Engineer: A helical tyrosine, contacted by both chains of an antibody Fv, marks this site on a helix-turn-helix domain-containing protein from Pseudomonadota.

The target sequence is: MSNYQDRLQAEIERVGVTHLSRKLGIARNTLYNWSEKANVPLDKLMAMGEHGLDVTYVITGNHTLPAQYSEQDIAIADSIKKLDPIIRNFIMKGLEL

The starting Fv is: VH: QVQLQESGPGLVKPSETLSLTCTVSGFDMTDRTLHWVRQAPGKGLEWLGVIRSWGETNYNTPFTSRLTISVDTSKNQFSLKLSSVTAADTAVYYCARGQFFALDHWGQGTLVTVSS VL: EIVLTQSPDFQSVTPKEKVTITCRASQSVEDDLHWYQQKPDQSPKLLIKHASRLASGIPSRFSGSGSGTDFTLTINSLEAEDAATYYCQQGYQELSTFGQGTKLEIK

Folding the sequences together gives this model.
Amino acid sequence: MSNYQDRLQAEIERVGVTHLSRKLGIARNTLYNWSEKANVPLDKLMAMGEHGLDVTYVITGNHTLPAQYSEQDIAIADSIKKLDPIIRNFIMKGLEL
Amino acid sequence: QVQLQESGPGLVKPSETLSLTCTVSGFDMTDRTLHWVRQAPGKGLEWLGVIRSWGETNYNTPFTSRLTISVDTSKNQFSLKLSSVTAADTAVYYCARGQFFALDHWGQGTLVTVSS
Amino acid sequence: EIVLTQSPDFQSVTPKEKVTITCRASQSVEDDLHWYQQKPDQSPKLLIKHASRLASGIPSRFSGSGSGTDFTLTINSLEAEDAATYYCQQGYQELSTFGQGTKLEIK
């Protein structure tokens, strides 16, 4: 499987550089550098974990994606994604999302 | 050593489906994004779409109704299907590896001609 | 759709000159702008990523600058092997487009 650097790069990209930059209050270029050099400070790695990064996968290579998400849960999310934008927005507001 | 190689038929009839495969090696395909780009003869580059390591796809807007990108991790392959082709789909098709949408490795490209 | 407009479309240049190619985006792409070189009958090659970061193995005579909507690729001292077509590409918000290309020829 991939090494630590490859997993860190993949998770930063999956979660989103803009999202992490905004949540951590750091420059996008810092995240690109961490991605390339695999030199993220531990406290920053843990902070990224609070904002969607799978720290267990980065460290161990094993995903922690919760098994409690059923095929039905995924299908519901996909169905909402395909709705007319007006209807989707109404549903999202009803769910307080 | 990172390598990507396109394969598929070089000739496709109008109205049929263009089907291409990209075989990859030298990296874990689930740790990068995988892109298709084409270039009509004598023209510029046109981005077609991407598949992400978790299976999510995004397609260039004109192609959303005709384009499917998929992955088969057991074969180290990802593929492109473009339905209802016309002569305008004649191009060299490239697969490429991306990170943050910077395409750092490209296949050699394969010419697909759409002709009767 | 974000449109990238390159300038110039074509330029004939003398070796050792400084060459500047511009790319203008129809809306801000922040720093998600990349540059490629393509020689005849070859695949594109990544030169610059994220507006200003030099890609691995690329000579230091290549540099990039800009952010938002206006970007520049600079070749500081042109070499004969730099004759090629250059493309900018944006990757903003999960979609991508390329500029129309700039062809450089050597006199």
């Amino acid at each position: 499987m991939s090494n630590y650097q490859d997993r860190l790069q993949a998770e930063i990209e999956r979660v989103g550089v803009t999202h992490l930059s905004r949540k951590l209050g750091i420059a996008r270029n810092t995240l690109y550098n961490w991605s390339e050099k695999a030199n993220v400070p531990l406290d920053k790695l843990m902070a990224m974990g609070e904002h969607g990064l799978d720290v267990t996968y980065v460290i161990t290579g094993n995903h922690t994606l919760p098994a409690q998400y059923s095929e039905q849960d995924i299908a519901i999310a996909d169905s909402i994604k395909k709705l007319d934008p007006i209807i989707r927005n109404f549903i999202m507001k009803g769910l307080e999302l | 050593q990172v390598q990507l190689q396109e394969s598929g038929p070089g000739l496709v009839k109008p109205s049929e489906t263009l089907s291409l495969t990209c075989t990859v090696s030298g990296f874990d395909m689930t740790d990068r994004t995988l892109h298709w780009v084409r270039q009509a003869p004598g023209k510029g580059l046109e981005w077609l779409g991407v598949i992400r390591s978790w299976g999510e796809t995004n397609y260039n807007t004109p192609f959303t109704s005709r384009l499917t990108i998929s992955v088969d991790t057991s074969k180290n392959q990802f593929s492109l299907k473009l339905s209802s082709v016309t002569a305008a789909d004649t191009a060299v098709y490239y697969c490429a590896r991306g990170q943050f949408f910077a395409l750092d490795h490209w296949g050699q490209g394969t010419l697909v001609t759409v002709s009767s | 759709e974000i449109v990238l407009t390159q300038s110039p479309d074509f330029q004939s240049v003398t070796p050792k000159e400084k060459v500047t190619i511009t790319c203008r985006a129809s809306q801000s792409v922040e720093d998600d702008l990349h540059w490629y070189q393509q020689k005849p009958d070859q695949s594109p090659k990544l030169l610059i990523k994220h507006a200003s970061r030099l890609a691995s193995g690329i000579p230091s005579r290549f540099s990039g600058s800009g952010s938002g909507t206006d970007f520049t690729l600079t070749i500081n001292s042109l070499e004969a092997e730099d004759a090629a077509t250059y493309y900018c590409q944006q990757g903003y918000q999960e979609l991508s487009t390329f500029g129309q290309g700039t062809k450089l020829e050597i006199k």

How do the two meet?

Analyst: Every structure and outcome here is computed, and none of these binders has been made or assayed. Numbering runs sequentially along each chain, without an antibody scheme. The tyrosine is target Y32, which meets light-chain D32, H50 and R53 as well as heavy-chain F100. Salt bridges surround it: light-chain E30, D31 and D32 pair with target R28, and light-chain K49 and R53 with target E36. On another helix, target D6 pairs with heavy-chain R32 and target E13 with heavy-chain R52.

Engineer: What does heavy-chain W54Y do?

Analyst: It is predicted to be harmless, with no gain, so the starting design stays. The CDR-H2 tryptophan lies against target R14, whereas tyrosine only grazes target R14 and H63. The larger ring's packing appears to contribute little.

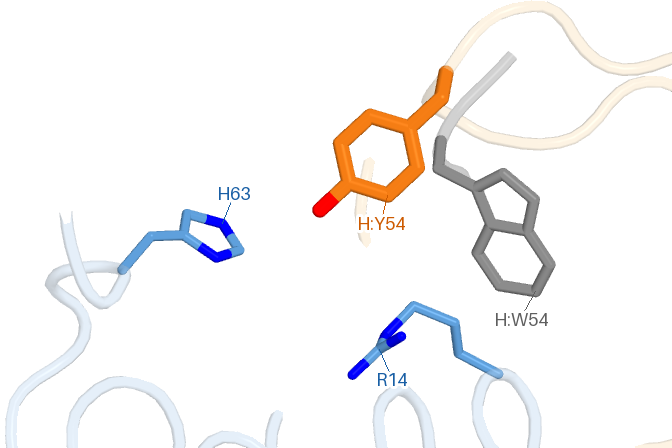
Heavy-chain W54Y near target R14 and H63, with the old side chain gray, the new one orange and target residues blue. Throughout, dashed lines are the polar contacts of just the one model drawn; the discussion ignores those that don't recur across predictions.

Engineer: And light-chain H50W, in CDR-L2?

Analyst: That variant is inferior by the score. Histidine rests against target Y32, but the tryptophan variant cannot be placed reliably. The double ring may be too bulky for the space, though that is only an inference.

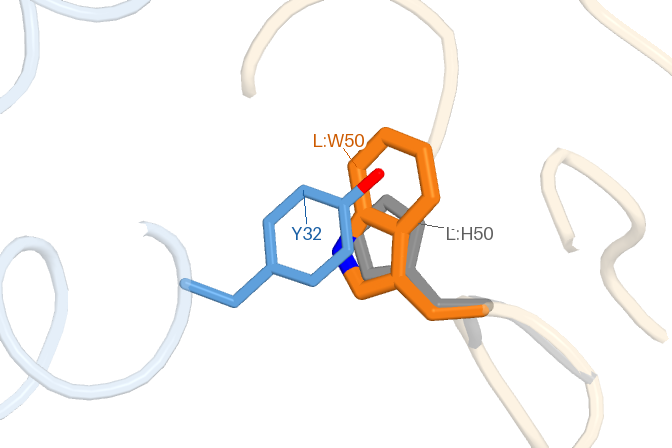
Light-chain H50W beside target Y32, with the variant laid onto the earlier design's pose.

Engineer: How does heavy-chain R52N fare?

Analyst: It is predicted to destabilize the complex. This CDR-H2 arginine forms a salt bridge with target E13. The variant's geometry is uncertain, but asparagine is shorter and neutral, so losing the charge pair is a likely cause.

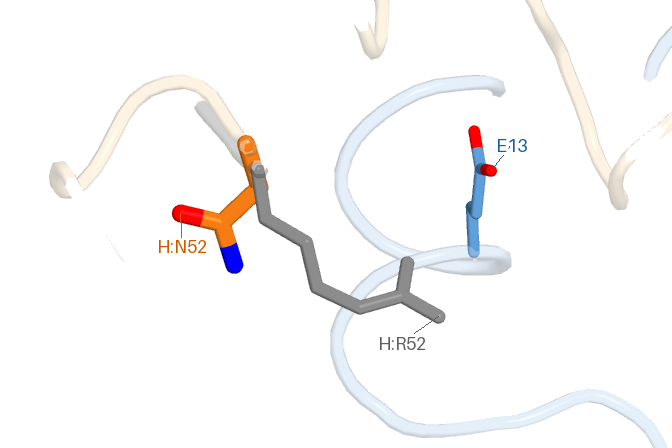
Heavy-chain R52N and target E13, with the variant superimposed on the earlier pose.

Engineer: What about heavy-chain W54F?

Analyst: The score is about level, and tryptophan stays. Phenylalanine gives up the packing on target R14 and just brushes target H63, while light-chain D31 gains a hydrogen bond to target Y32. Either smaller aromatic ring seems acceptable here.

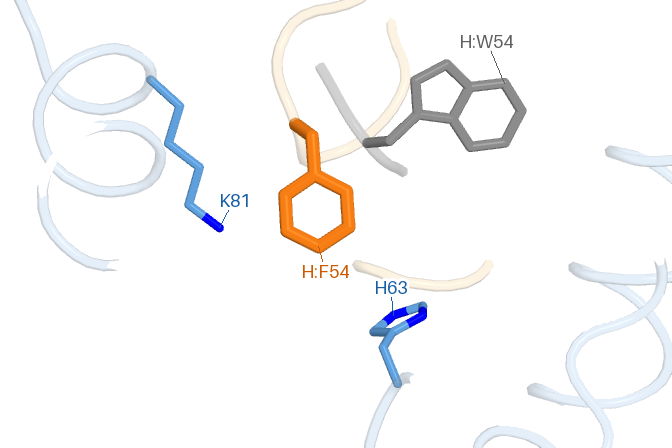
Heavy-chain W54F with target H63 and K81, the old binder laid onto the new pose.

Engineer: What happens with heavy-chain D31R, in CDR-H1?

Analyst: The mutation is predicted to be harmful. Aspartate hydrogen-bonds to target S2 and Y57 and touches target A10, but also sits near the like charge of target D6. Arginine might seem a natural partner for that acid, yet no dependable arrangement emerges for it. Its long side chain may simply not fit.

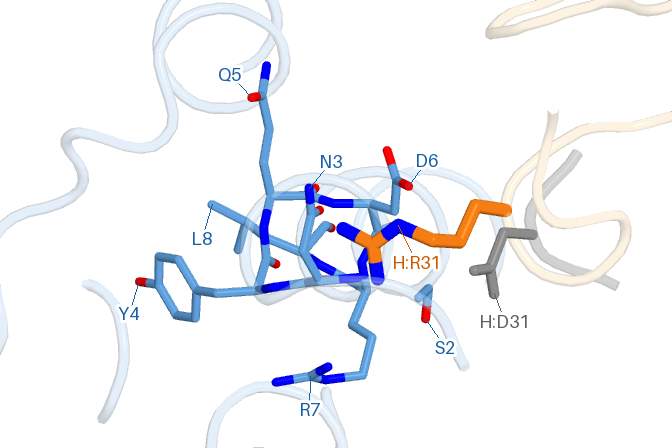
Heavy-chain D31R along target S2 through L8, with the variant placed on the earlier pose.

Engineer: And heavy-chain F100V together with light-chain D32N?

Analyst: By the score, the pair is inferior. The CDR-H3 phenylalanine nestles among target I12, E13, V17, Y32 and S35, and the CDR-L1 aspartate pairs with target R28 while hydrogen-bonding to target Y32. The new contacts are uncertain. Valine offers less surface and asparagine has no charge, so either or both could be responsible.

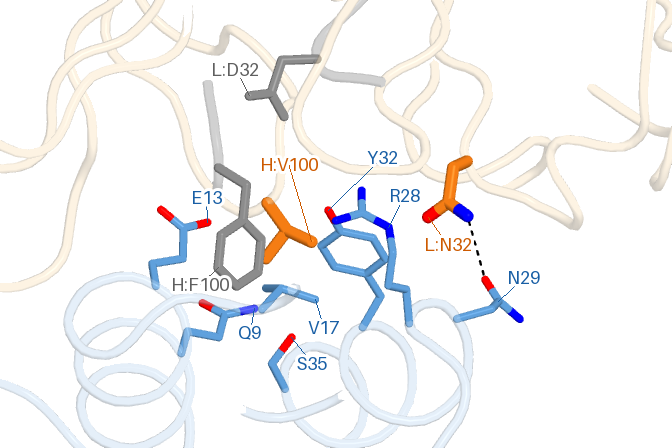
Heavy-chain F100V and light-chain D32N among target residues including E13, V17, R28 and Y32.

Engineer: What does heavy-chain F100Q do on its own?

Analyst: It is predicted to destabilize the complex, so the starting design remains the best design so far. There is no trustworthy pose for glutamine. Phenylalanine's backbone hydrogen bond to target E13 needs no particular side chain in principle, so the likelier loss is the broad, nonpolar ring that spans two target helices.

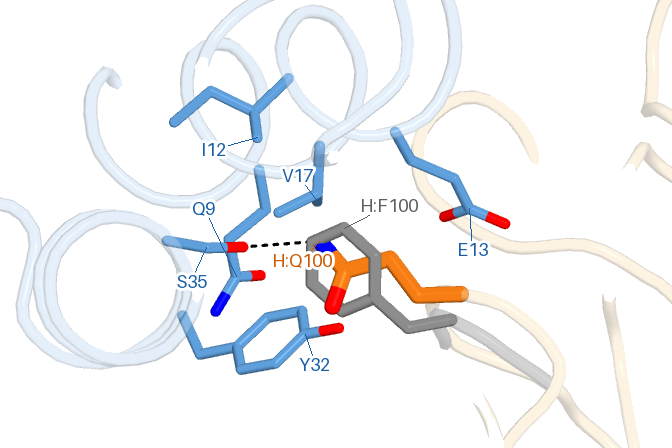
Heavy-chain F100Q with target Q9, I12, E13, V17, Y32 and S35.

Engineer: How about heavy-chain D31V?

Analyst: This variant is far superior by the score and becomes the best design so far. Valine gives up the hydrogen bonds to target S2 and Y57 and sits against target D6 and A10. Nearby, heavy-chain D28 gains a hydrogen bond to the backbone of target S2. Relief of repulsion from target D6 probably helps, but arginine also removes the negative charge and does worse, so a compact, nonpolar shape seems to matter too.

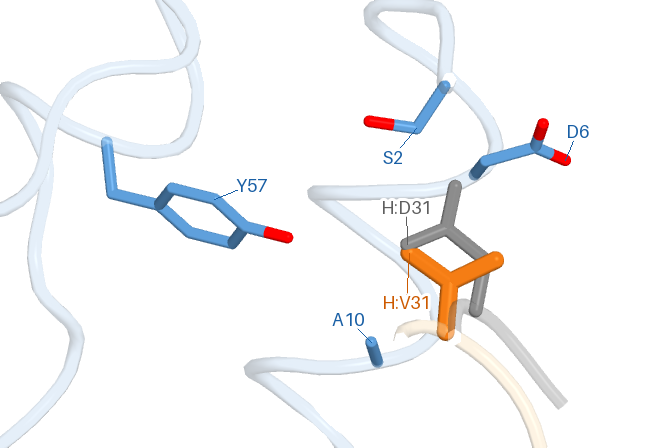
Heavy-chain D31V with target S2, D6, A10 and Y57.

Engineer: With that valine carried forward, what does heavy-chain Q99H do?

Analyst: It is predicted to be harmful and is not kept. The CDR-H3 glutamine lies against target Q9 and hydrogen-bonds to it. Histidine keeps the packing, bonds to that residue's backbone instead, and also presses on target E13. The added contact brings no net benefit, perhaps because flexible glutamine makes the better-aligned hydrogen bond.

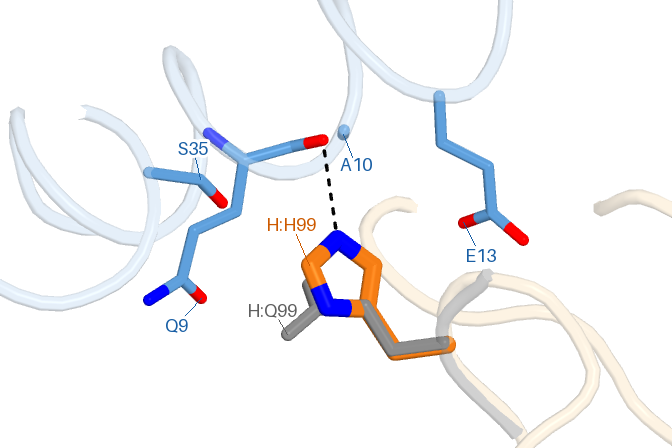
Heavy-chain Q99H with target Q9, A10, E13 and S35.

Engineer: And light-chain D31L, in CDR-L1?

Analyst: Predicted stability hardly changes, so aspartate stays. In the best design so far, it packs and forms a salt bridge with target R28 and hydrogen-bonds to target Y32. Leucine leans on target N29 instead. Meanwhile, light-chain R53 loses its salt bridge to target E36 but gains packing on target N33 and a hydrogen bond to the backbone of target N29. These exchanges may roughly cancel.

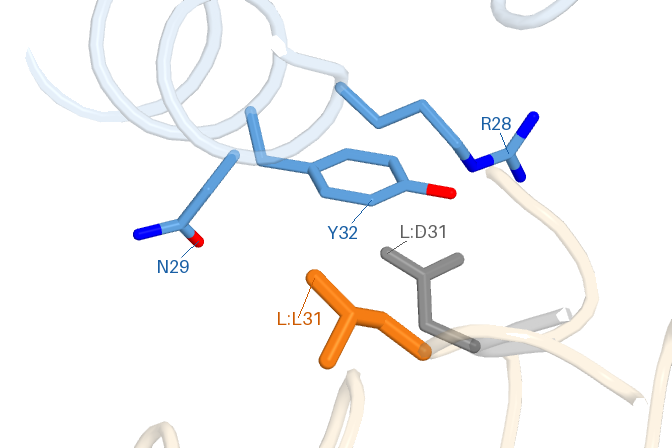
Light-chain D31L with target R28, N29 and Y32.

Engineer: What comes of light-chain L95R?

Analyst: It is neutral by the score and is not carried forward. Neither side chain at this CDR-L3 position holds a lasting contact with the target, so the added charge has no evident partner.

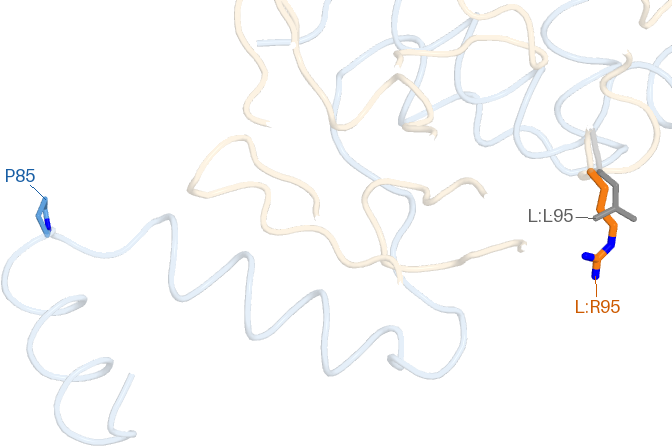
Light-chain L95R with target P85.

Engineer: How does heavy-chain F101M compare?

Analyst: It is predicted to be helpful and joins the best design so far. Both phenylalanine and methionine only skim target E13 from CDR-H3, so their own contacts do not explain the gain. Elsewhere, the backbone of heavy-chain V31 gains a hydrogen bond to target Q9. The more flexible methionine may let the neighboring loops settle.

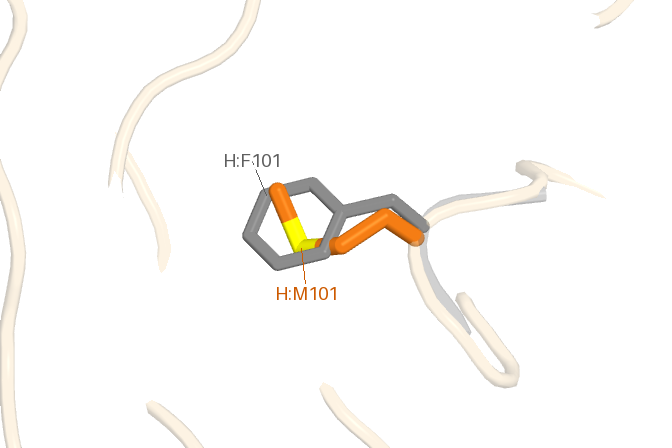
Heavy-chain F101M, with the old binder laid onto the new pose and no target residue close enough to draw.

Engineer: What about heavy-chain T33H, in CDR-H1?

Analyst: It is predicted to destabilize the complex substantially. Threonine scarcely reaches target E13, while histidine packs against it and makes a hydrogen bond. However, the backbone bond from heavy-chain V31 to target Q9 disappears. A bulky ring here may win its own contacts at the expense of the surrounding fit.

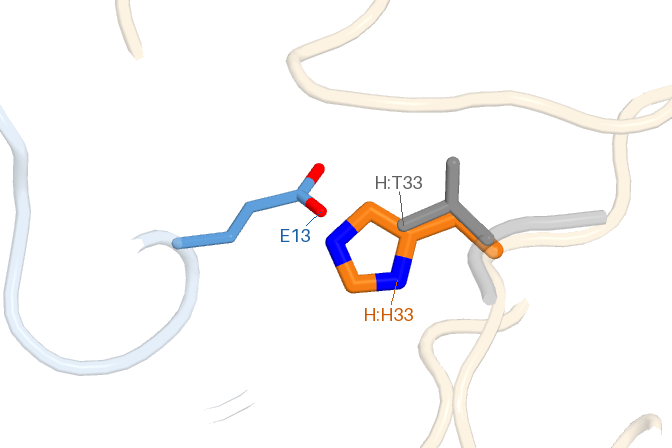
Heavy-chain T33H beside target E13.

Engineer: And heavy-chain T33S combined with light-chain E30L?

Analyst: Together they are predicted to stabilize the complex, and both enter the best design so far. Serine, like threonine, has little contact with target E13, but the salt bridge from heavy-chain R52 to that glutamate, which has lapsed since the starting design, returns. In CDR-L1, leucine replaces a salt bridge to target R28 with packing against it. Serine may leave more room for the heavy-chain arginine, and leucine may suit the hydrocarbon stem of target R28, but neither mutation can be credited separately.

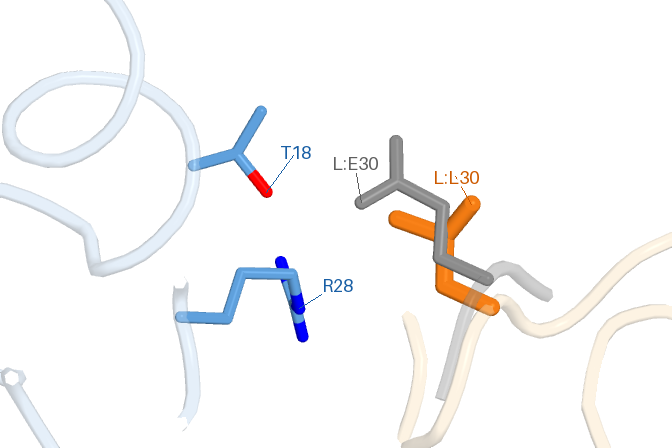
Light-chain E30L with target T18 and R28.

Engineer: What does light-chain L95R do in this background?

Analyst: Again it is predicted to be harmless but no help, and leucine stays. Neither residue engages the target consistently, which suggests this position still lies outside the working interface.

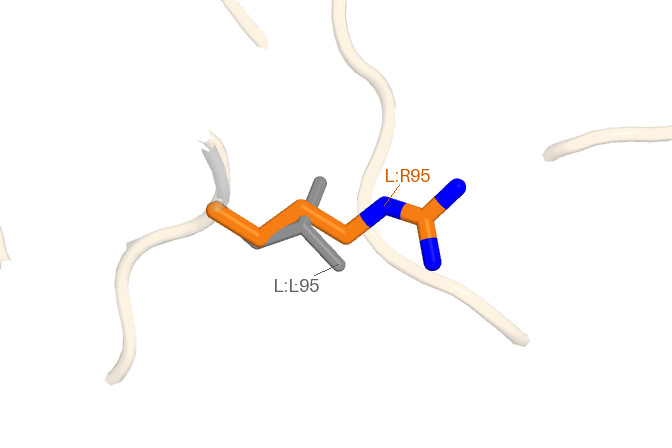
Light-chain L95R, with no target residue near enough to show.

Engineer: How about heavy-chain S53T, in CDR-H2?

Analyst: The variant roughly ties with the best design so far and is not kept. Serine and threonine both make only glancing contact with target A10. Heavy-chain R32 regains its starting salt bridge with target D6, while heavy-chain W54 loses the packing it now has on target E13. One change may offset the other.

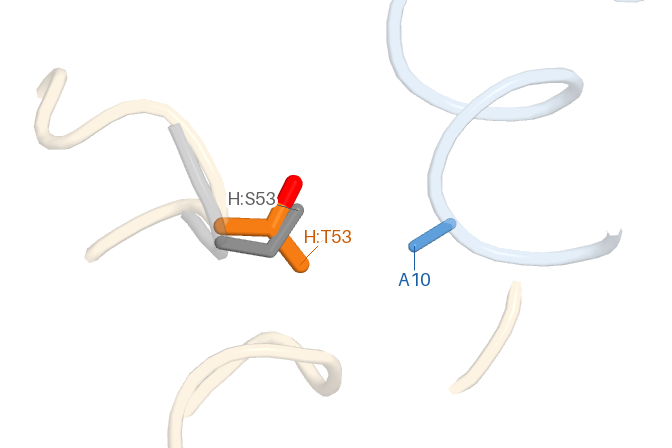
Heavy-chain S53T near target A10.

Engineer: What happens with heavy-chain S33Y plus light-chain R53K?

Analyst: That combination is far inferior by the score. Tyrosine presses on target E13, and heavy-chain R52 loses its salt bridge there. In CDR-L2, arginine hydrogen-bonds to target N29 and N33, lies against target Y32 and pairs with target E36, whereas lysine keeps only the bond to target N33. Crowding near target E13 would fit the earlier histidine result, but the penalty cannot be divided between the two mutations.

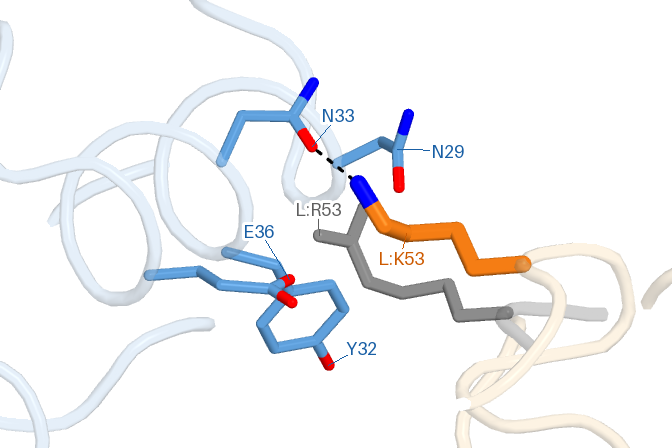
Light-chain R53K with target N29, Y32, N33 and E36.

Engineer: And heavy-chain D28I with light-chain R53N?

Analyst: The pair is predicted to be harmless overall, and the best design so far stands. In CDR-H1, isoleucine keeps aspartate's packing on target M1 and S2 but loses the hydrogen bond to the target backbone. Asparagine retains only a hydrogen bond to target N29, and light-chain D31 loses its bond to target Y32. The contacts do not explain why these losses cost so little. One mutation may compensate for the other, or light-chain R53 may matter less than it appears to.

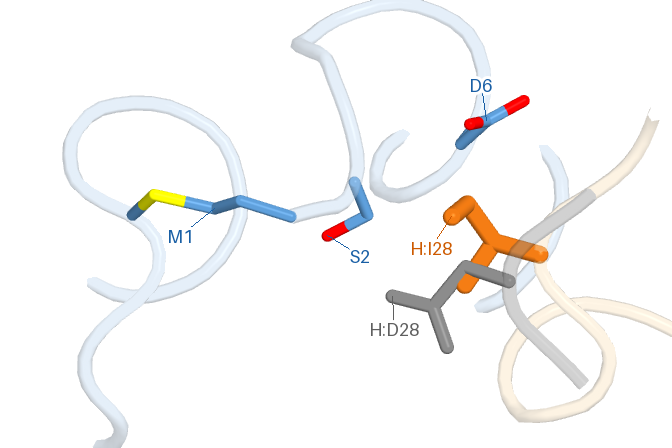
Heavy-chain D28I with target M1, S2 and D6.

Engineer: Which design is best overall?

Analyst: It is the one carrying heavy-chain D31V, T33S and F101M with light-chain E30L. It is far superior to the starting design by the score, and its interface is predicted with confidence.

Its sequence is: VH: QVQLQESGPGLVKPSETLSLTCTVSGFDMTVRSLHWVRQAPGKGLEWLGVIRSWGETNYNTPFTSRLTISVDTSKNQFSLKLSSVTAADTAVYYCARGQFMALDHWGQGTLVTVSS VL: EIVLTQSPDFQSVTPKEKVTITCRASQSVLDDLHWYQQKPDQSPKLLIKHASRLASGIPSRFSGSGSGTDFTLTINSLEAEDAATYYCQQGYQELSTFGQGTKLEIK

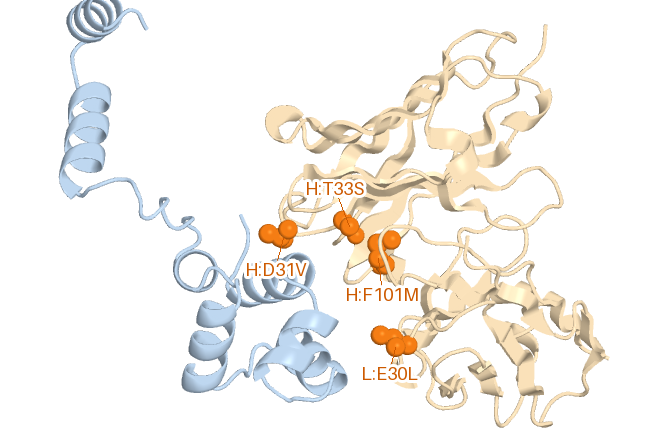
The whole final complex, with the target pale blue, the binder pale orange and side chains that differ from the start as orange spheres.

Engineer: What does this target want from a binder?

Analyst: On the heavy chain, the predictions favor the aromatic ring of F100 between the target helices, the long, positive R52 reaching target E13, and the flexible amide of Q99 against target Q9. Heavy-chain position 31 does best with compact, nonpolar valine beside target D6 and A10. A small residue suits heavy-chain position 33, methionine is preferred to phenylalanine at 101, and 54 accepts tryptophan, tyrosine or phenylalanine.

On the light chain, the favored design sets H50 against target Y32, the acidic D32 against target R28, and K49 and R53 against target E36. Not every acid around target R28 seems necessary, since leucine is tolerated at light-chain position 31 and belongs to a helpful pair at 30.

The predictions argue against aspartate or arginine at heavy-chain position 31, bulky rings at heavy-chain position 33, tryptophan at light-chain position 50, and histidine at heavy-chain position 99. They also disfavor giving up the charge of heavy-chain R52 or the ring of heavy-chain F100.